Designing a nanobody against an L-amino acid ligase C-terminal domain

A phenylalanine on a β-strand marks the binding site on this target, an L-amino acid ligase C-terminal domain-containing protein from Chloroflexota. Other hydrophobic side chains lie beside it, with charged residues around the edges. All structures and outcomes here come from computer prediction, and none has been tested by experiment.

Target sequence: MILRHAIGEEVQSVERDTYAAGVMMIPIPSAGMLKAVKGVEEAEAVPLITGVEITAQLHHLLVPLPEGASYLGFIFARGDTPEAVEEAIRQAHSRLHFEIRREIPVLSMR

Starting nanobody: EVQLVESGGGVVQPGGSLRLSCVASRIIERIDVVAWYRQTPGNQRDWLATILPGDRTVYADSVKGRFTVSRDNAKNTVYLQMNSLRPEDTALYYCRDMFRNYWGQGTLVTVSS

Co-folded model of the target and the binder:
Amino acid sequence: MILRHAIGEEVQSVERDTYAAGVMMIPIPSAGMLKAVKGVEEAEAVPLITGVEITAQLHHLLVPLPEGASYLGFIFARGDTPEAVEEAIRQAHSRLHFEIRREIPVLSMR
Amino acid sequence: EVQLVESGGGVVQPGGSLRLSCVASRIIERIDVVAWYRQTPGNQRDWLATILPGDRTVYADSVKGRFTVSRDNAKNTVYLQMNSLRPEDTALYYCRDMFRNYWGQGTLVTVSS
Repeated sequence: MILRHAIGEEVQSVERDTYAAGVMMIPIPSAGMLKAVKGVEEAEAVPLITGVEITAQLHHLLVPLPEGASYLGFIFARGDTPEAVEEAIRQAHSRLHFEIRREIPVLSMR
Repeated sequence: EVQLVESGGGVVQPGGSLRLSCVASRIIERIDVVAWYRQTPGNQRDWLATILPGDRTVYADSVKGRFTVSRDNAKNTVYLQMNSLRPEDTALYYCRDMFRNYWGQGTLVTVSS
């Protein structure tokens, strides 16, 4: 049996007979240039977290959904219940810090 | 015990194609979320692509348009189709079960003239 259980903007989860699992697609909160990512080790250390993958590239322009087609990364968790999995993902997400510098277009208007 | 096995690596000319396979060793185990990584000597593993529940796929910019992930649930297998291969794609390729945090052994891809 597989159940989908969402956390954040786009989260997919599955439940099996013996465990619950979940994934958060980390949403881009604002447009701009990604300058730094901090807290990955802290997020990975949260109990029940099975992986944190930062898929966004430093110094690339970020475009939020729906105009964009990408995420900052993924957070994966596995545990006994969907509630524990959701809590772990939220804790891990709170440890991540994305430094996004807005790119203000310089327009020569008449 | 679930164990992932990569296969399909080999030597290919630039511009060529290869298809890698990632299969769970136990028949009854379903692999739900699989990510592909590659590693060159002296470097950390680089993320390439992930297939998510519902068969949604996500790709690193370096491989988008050239690599495709797909799944055959009947065979409990995830594939990485690699087209338009370049010498810089030479690496050891791994699959990873993201919910169980288990890695395969790797399969070597060499792209050279």

Residues are numbered sequentially along each chain, without an antibody numbering scheme, and belong to the nanobody unless marked as the target's. The phenylalanine is target F76, initially contacted by V33, L52, M98 and F99 from the three binding loops, CDR1, CDR2 and CDR3. Nearby, D32 forms a salt bridge with target R16, and framework residue Y37 hydrogen-bonds to target E53. Each design is made from, and compared with, the best one so far, called the template.

1. The first design combines E29P in CDR1 with V58Y in CDR2. E29 has no stable contact with the target, while V58 rests on target F74. Given these changes, the design is expected to surpass the starting nanobody in binding, and it becomes the template. Y58 spans target Y71 and F74, P29 grazes target R16, and framework W47 gains a hydrogen bond to target E53. The added aromatic packing is a plausible reason, but proline may also stiffen CDR1, so the credit cannot be divided.

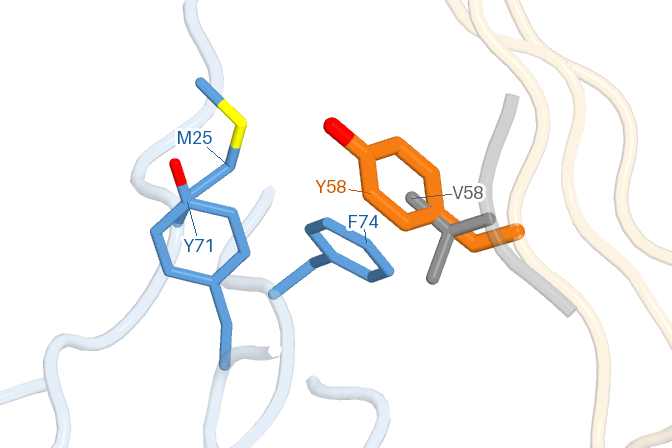
V58Y beside target M25, Y71 and F74, with the old side chain in gray, the new one in orange and target residues in blue. In every panel, a dashed line is a polar contact in that particular model; the description keeps to bonds found in a majority of the models.

2. R100H changes a CDR3 arginine that hydrogen-bonds to target Y19 and lies close to target R78. Set against the template, the design shows superior predicted binding, and H100 is carried forward. The histidine packs on both Y19 and R78, and L52 settles against target M25. A mostly neutral ring probably avoids the repulsion between two arginines while offering its neighbors a flat surface.

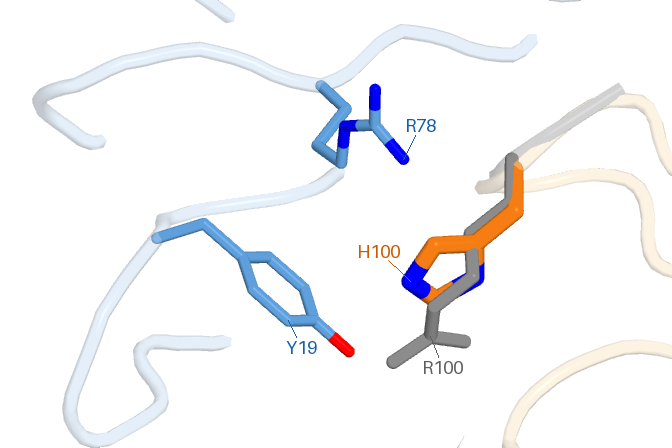
R100H with target Y19 and R78.

3. Y58V is paired with R96S. Y58 lies against target Y71 and F74, and R96, in CDR3, hydrogen-bonds to the backbone of target T50. The prediction places this design far below the template. V58 still reaches both rings, but S96 makes no lasting contact, and N101 leaves target T50. New packing on target F74 and M25 does not compensate. Serine seems too short to replace arginine's bond, although the smaller residue at 58 may share the blame.

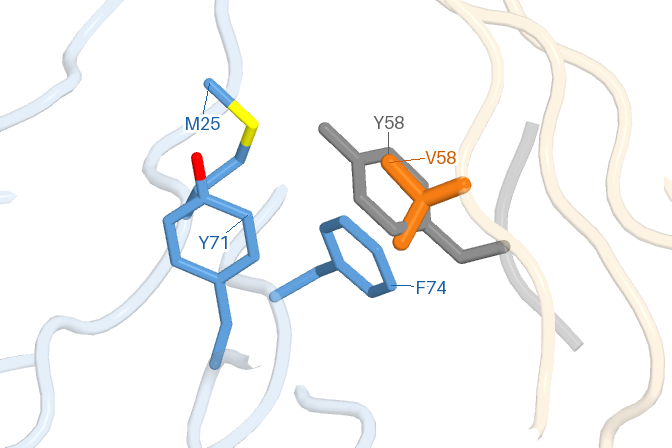
Y58V with target M25, Y71 and F74.

4. L52M and Y58W both alter CDR2, where L52 packs on target M25 and F76, and Y58 on target Y71 and F74. With both changes, the design is expected to roughly equal the template, which stays as it is. M52 extends its contacts to target V23 and F74, and W58 keeps the tyrosine's partners. Both retain the hydrophobic or aromatic character of their positions, which may explain the tolerance, though opposing effects could be canceling.

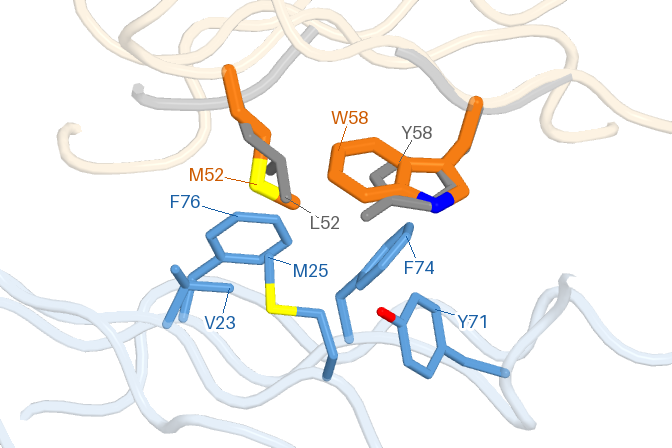
L52M and Y58W with target V23, M25, Y71, F74 and F76.

5. M98I replaces a CDR3 methionine whose side chain packs on target F76 and whose backbone hydrogen-bonds to target T50. Compared with the template, its modeled binding is far inferior. The nanobody cannot be placed reliably, so there are no new contacts to interpret. Isoleucine branches next to the backbone and may fit here less easily than the slender, flexible methionine.

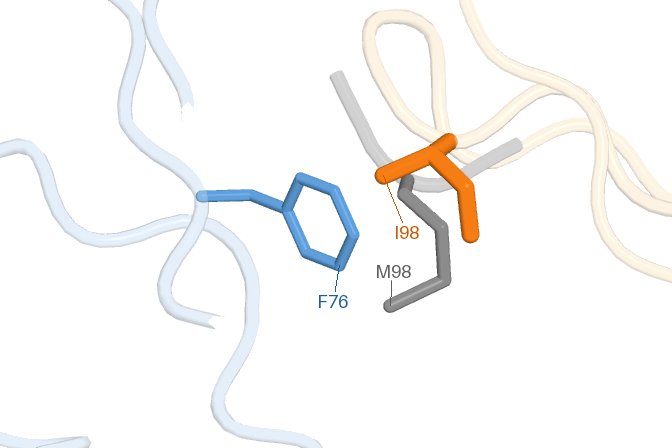
M98I with target F76.

6. F99R alters the next CDR3 residue, whose ring lies on target A21, G22 and F76. Its computed binding falls far below the template's, and again no dependable binding arrangement emerges. Alanine and glycine leave room for a large ring to lie close to the target. Arginine would probably lose that fit and bring a positive charge onto a nonpolar patch.

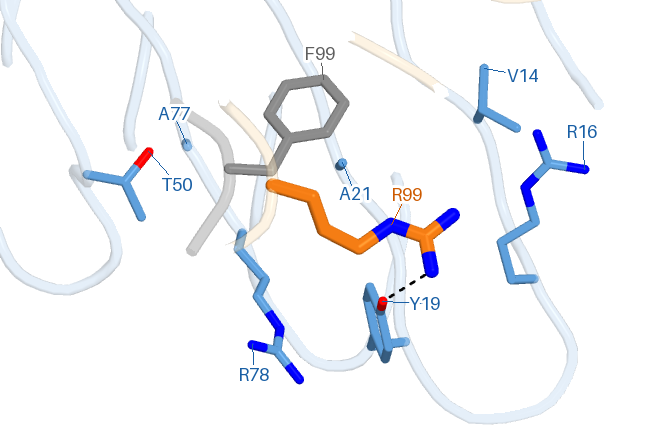
F99R with nearby target residues including R16, Y19, A21 and R78.

7. R56E reverses the charge of a CDR2 residue that hydrogen-bonds to target Q12. Given this change, binding is expected to stay about equal, and the template keeps R56. E56 forms a salt bridge with target R4. One polar contact has been traded for another, probably at an exposed edge where water competes for both.

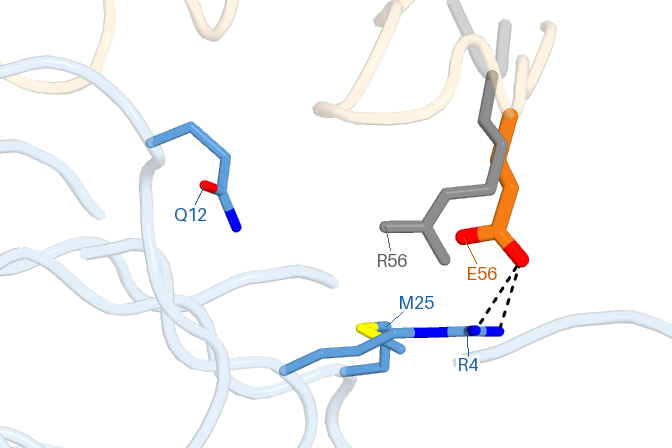
R56E with target R4, Q12 and M25.

8. P53R replaces a CDR2 proline in light contact with target Q12 and V14. When the design is set against the template, its predicted binding is inferior. R53 only brushes the target stretch from Q12 to E15, and L52 loses its packing on target M25. Proline may matter mainly by shaping the loop and positioning its neighbor.

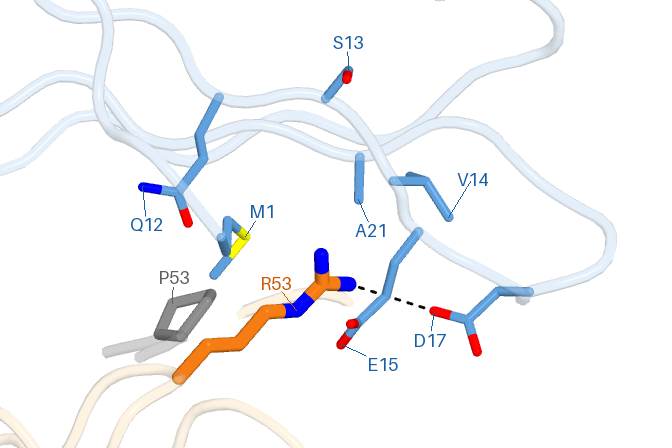
P53R with nearby target residues including Q12, S13, V14 and E15.

9. H100V removes the ring that rests on target Y19 and R78. Modeling puts the design far below the template. V100 loses Y19 and hardly reaches R78. Valine is uncharged, so avoiding repulsion appears insufficient: this position probably also needs the reach and flat face of histidine.

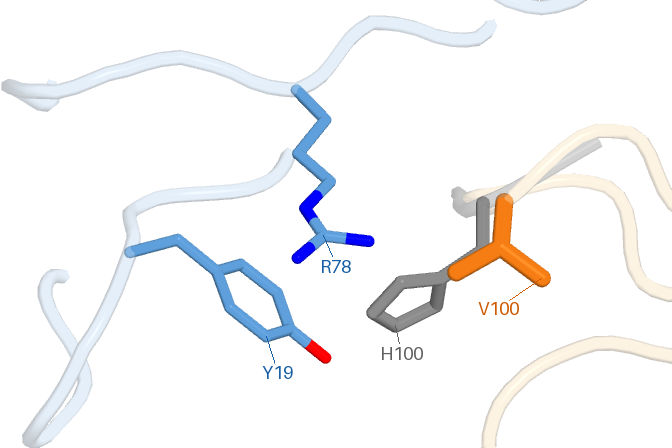
H100V with target Y19 and R78.

10. R30N changes a CDR1 arginine that packs against target R16 despite their like charges. The design is expected to match the template, and the change is not kept. N30 still packs on R16. Removing the repulsion brings no clear gain, unlike at position 100, and the contacts do not explain the difference.

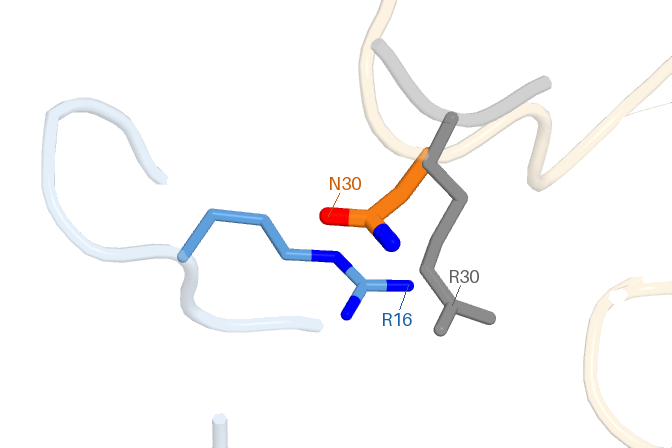
R30N with target R16.

11. L52V and F99L shrink two side chains that meet target F76, with L52 also touching target M25 and F99 covering target A21 and G22. Measured against the template in the model, predicted binding is far inferior. V52 packs only on target V23, while L99 keeps A21 and makes a backbone hydrogen bond to target R78. H100 and N101 also lose packing, and contacts gained elsewhere do not make up for it. Neither changed residue now reaches F76, a likely cause of the drop.

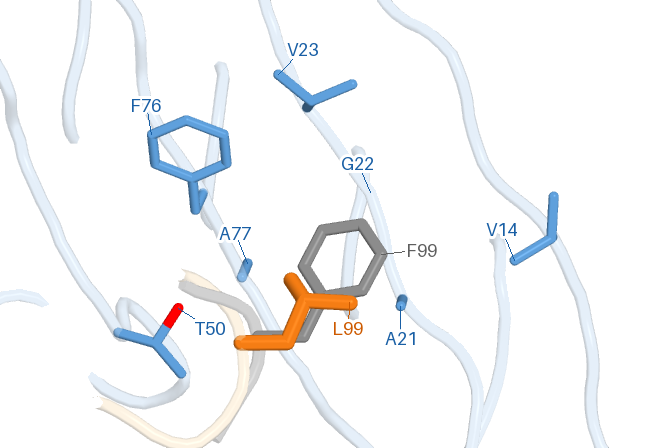
F99L with nearby target residues including A21, G22, V23 and F76.

12. L52W puts a large ring in place of the leucine on target M25 and F76. The prediction ranks it far below the template. W52 touches target V23, M25, F74 and F76, just as methionine does, but the whole nanobody shifts. D32 loses its salt bridge with target R16, and Y58 leaves target Y71, while D61 finds target Q57 and H60. The rigid ring seems too bulky to fit without displacing the rest of the interface.

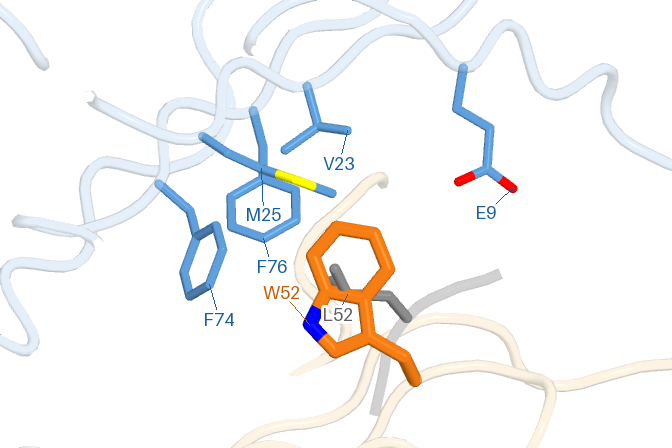
L52W with target E9, V23, M25, F74 and F76.

13. L52I comes with R96F, altering both the leucine on target M25 and F76 and the arginine bonded to the backbone of target T50. Given this pair, the design is expected to fall far short of the template. The model finds no trustworthy placement for it. Phenylalanine cannot supply arginine's hydrogen bond, and isoleucine's branching may fit poorly, but their effects cannot be separated.

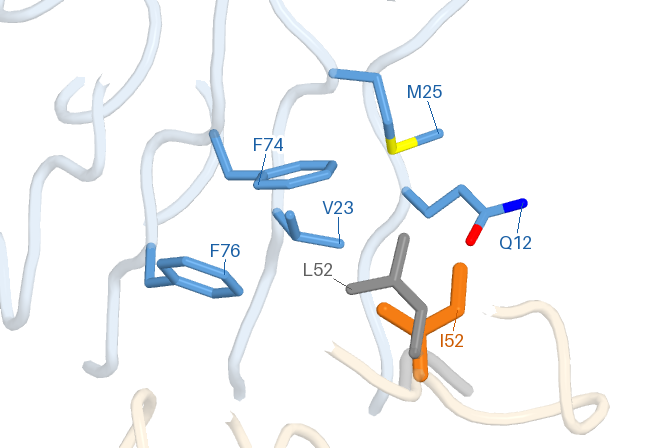
L52I with target Q12, V23, M25, F74 and F76, with the design laid onto the template's pose.

14. Y58G and H100R remove the ring on target Y71 and F74 and the ring on target Y19 and R78. Beside the template, the design's computed binding is far inferior. The nanobody moves, leaving G58 with only glancing contact at target A69 and Y71, and R100 near the like charge of target R16. D32 loses its salt bridge and V33 leaves target F76. The rings may help fix the nanobody's orientation, though neither loss can be blamed alone.

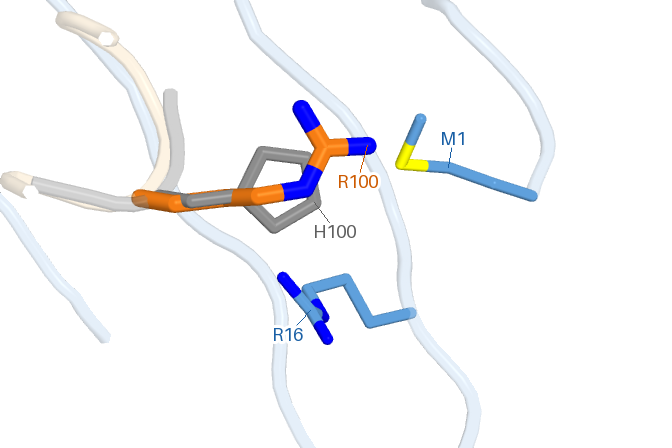
H100R with target M1 and R16, with the template laid onto the new pose.

15. F99L is now made alone, replacing the ring on target A21, G22 and F76. Modeling places it below the template. L99 keeps A21 and F76 and makes a backbone hydrogen bond to target R78, but it loses G22, and N101 slips off target T50. Leucine apparently covers this patch less well than a flat ring. The drop is smaller than in design 11, suggesting that L52V adds a cost there.

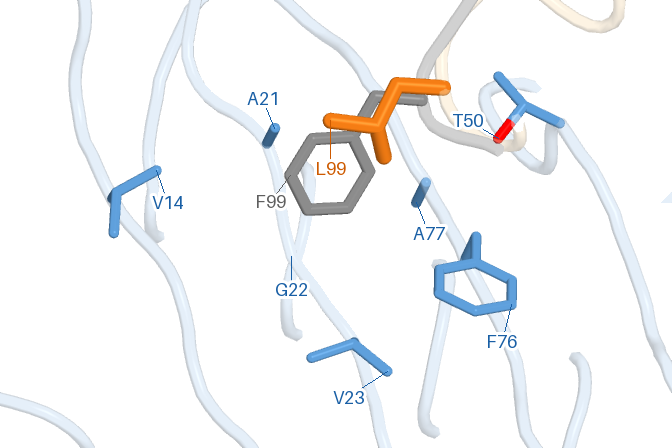
F99L with nearby target residues including A21, G22, F76 and A77.

16. R56G removes the side chain that hydrogen-bonds to target Q12. Binding is expected to remain about the same, and the template is unchanged. G56 makes no persistent contact with the target. Together with design 7, this suggests that the hydrogen bond contributes little.

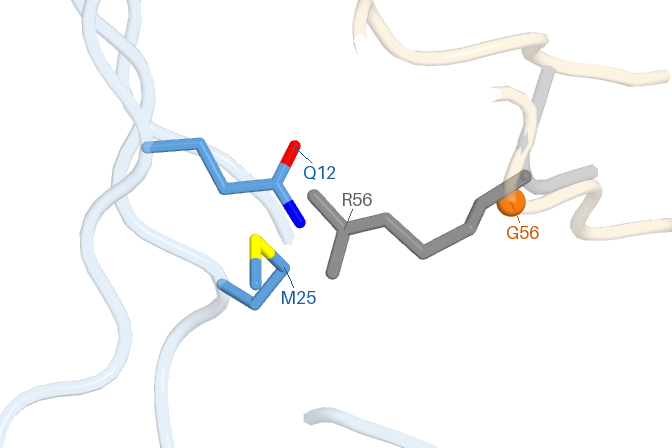
R56G with target Q12 and M25.

17. T50F enlarges the nanobody's own T50, a CDR2 residue that only skims target F74 and F76. Set against the template, the design has superior predicted binding and takes its place. F50 packs on target E53, F74 and F76, and L52 gains contact with F74, although N101 loses target T50. The ring probably fills space that threonine leaves empty, so bulk suits this position as it does not suit 52.

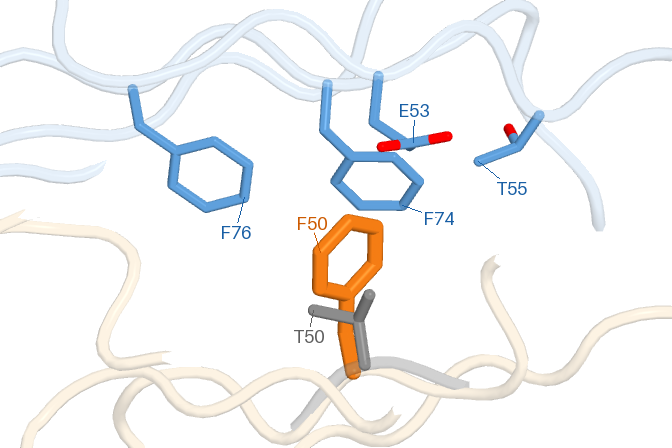
T50F with target E53, T55, F74 and F76.

18. R56E is tried on the new template, where R56 forms a salt bridge with target E10. The prediction puts the design about level with the template, so R56 stays. E56 hydrogen-bonds to target Q12 instead. With varied polar partners in reach, this position seems to accept either charge.

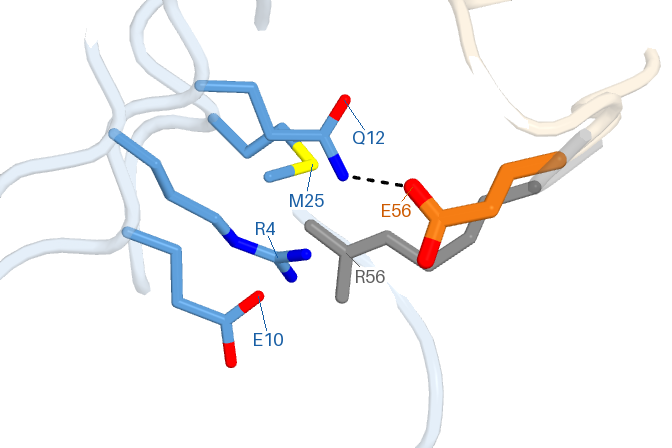
R56E with target R4, E10, Q12 and M25.

19. M98I is also repeated with F50 present, again replacing the methionine that packs on target F76 and bonds through its backbone to target T50. Given this change, the design is expected to fall short of the template. I98 keeps both contacts, but L52 loses target M25 and H100 loses target R78. The penalty is milder than in design 5, yet the branched side chain still seems to disturb the surrounding fit.

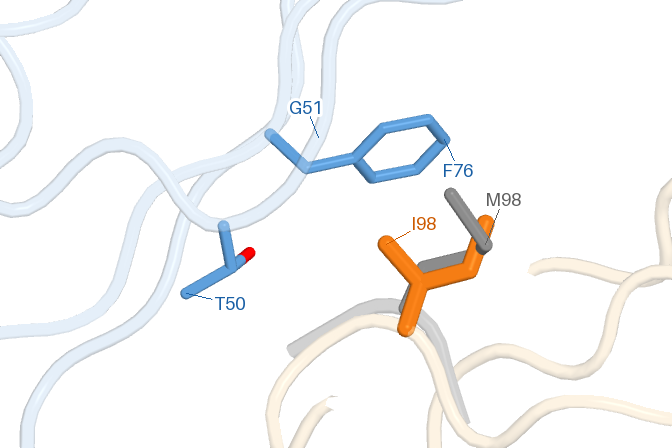
M98I with target T50, G51 and F76.

The best design overall is design 17, carrying E29P, T50F, V58Y and R100H. Its predicted binding is far better than that of the starting nanobody, and its interface is modeled with confidence.

Final nanobody: EVQLVESGGGVVQPGGSLRLSCVASRIIPRIDVVAWYRQTPGNQRDWLAFILPGDRTYYADSVKGRFTVSRDNAKNTVYLQMNSLRPEDTALYYCRDMFHNYWGQGTLVTVSS

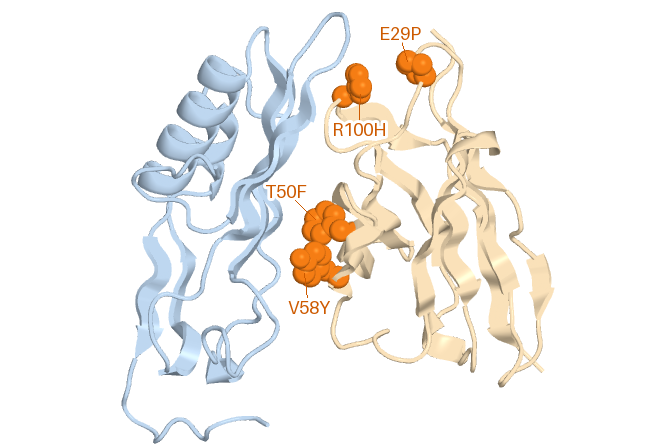
The final complex, with the target in pale blue, the nanobody in pale orange and the side chains that differ from the start as orange spheres.

The predictions favor a binder that fits closely around target F76 and F74. That means phenylalanine at 50, a moderate hydrophobic side chain such as leucine at 52, methionine at 98, and phenylalanine at 99 to cover target A21 and G22. Histidine is favored at 100, against target Y19 and R78. An aromatic residue at 58 appears to suit target Y71 and F74, although it is only tested alongside other changes.

Around this core, the favored design keeps P53, the salt bridge from D32 to target R16, and the hydrogen bonds from Y37 to target E53 and from R96 to the backbone of target T50. Positions 30 and 56 accept the changes tried without benefit. The predictions argue against tryptophan at 52, arginine at 53, isoleucine at 98, arginine or leucine at 99, and arginine or valine at 100. They favor added bulk where there is room for it and where the rest of the interface can stay in place.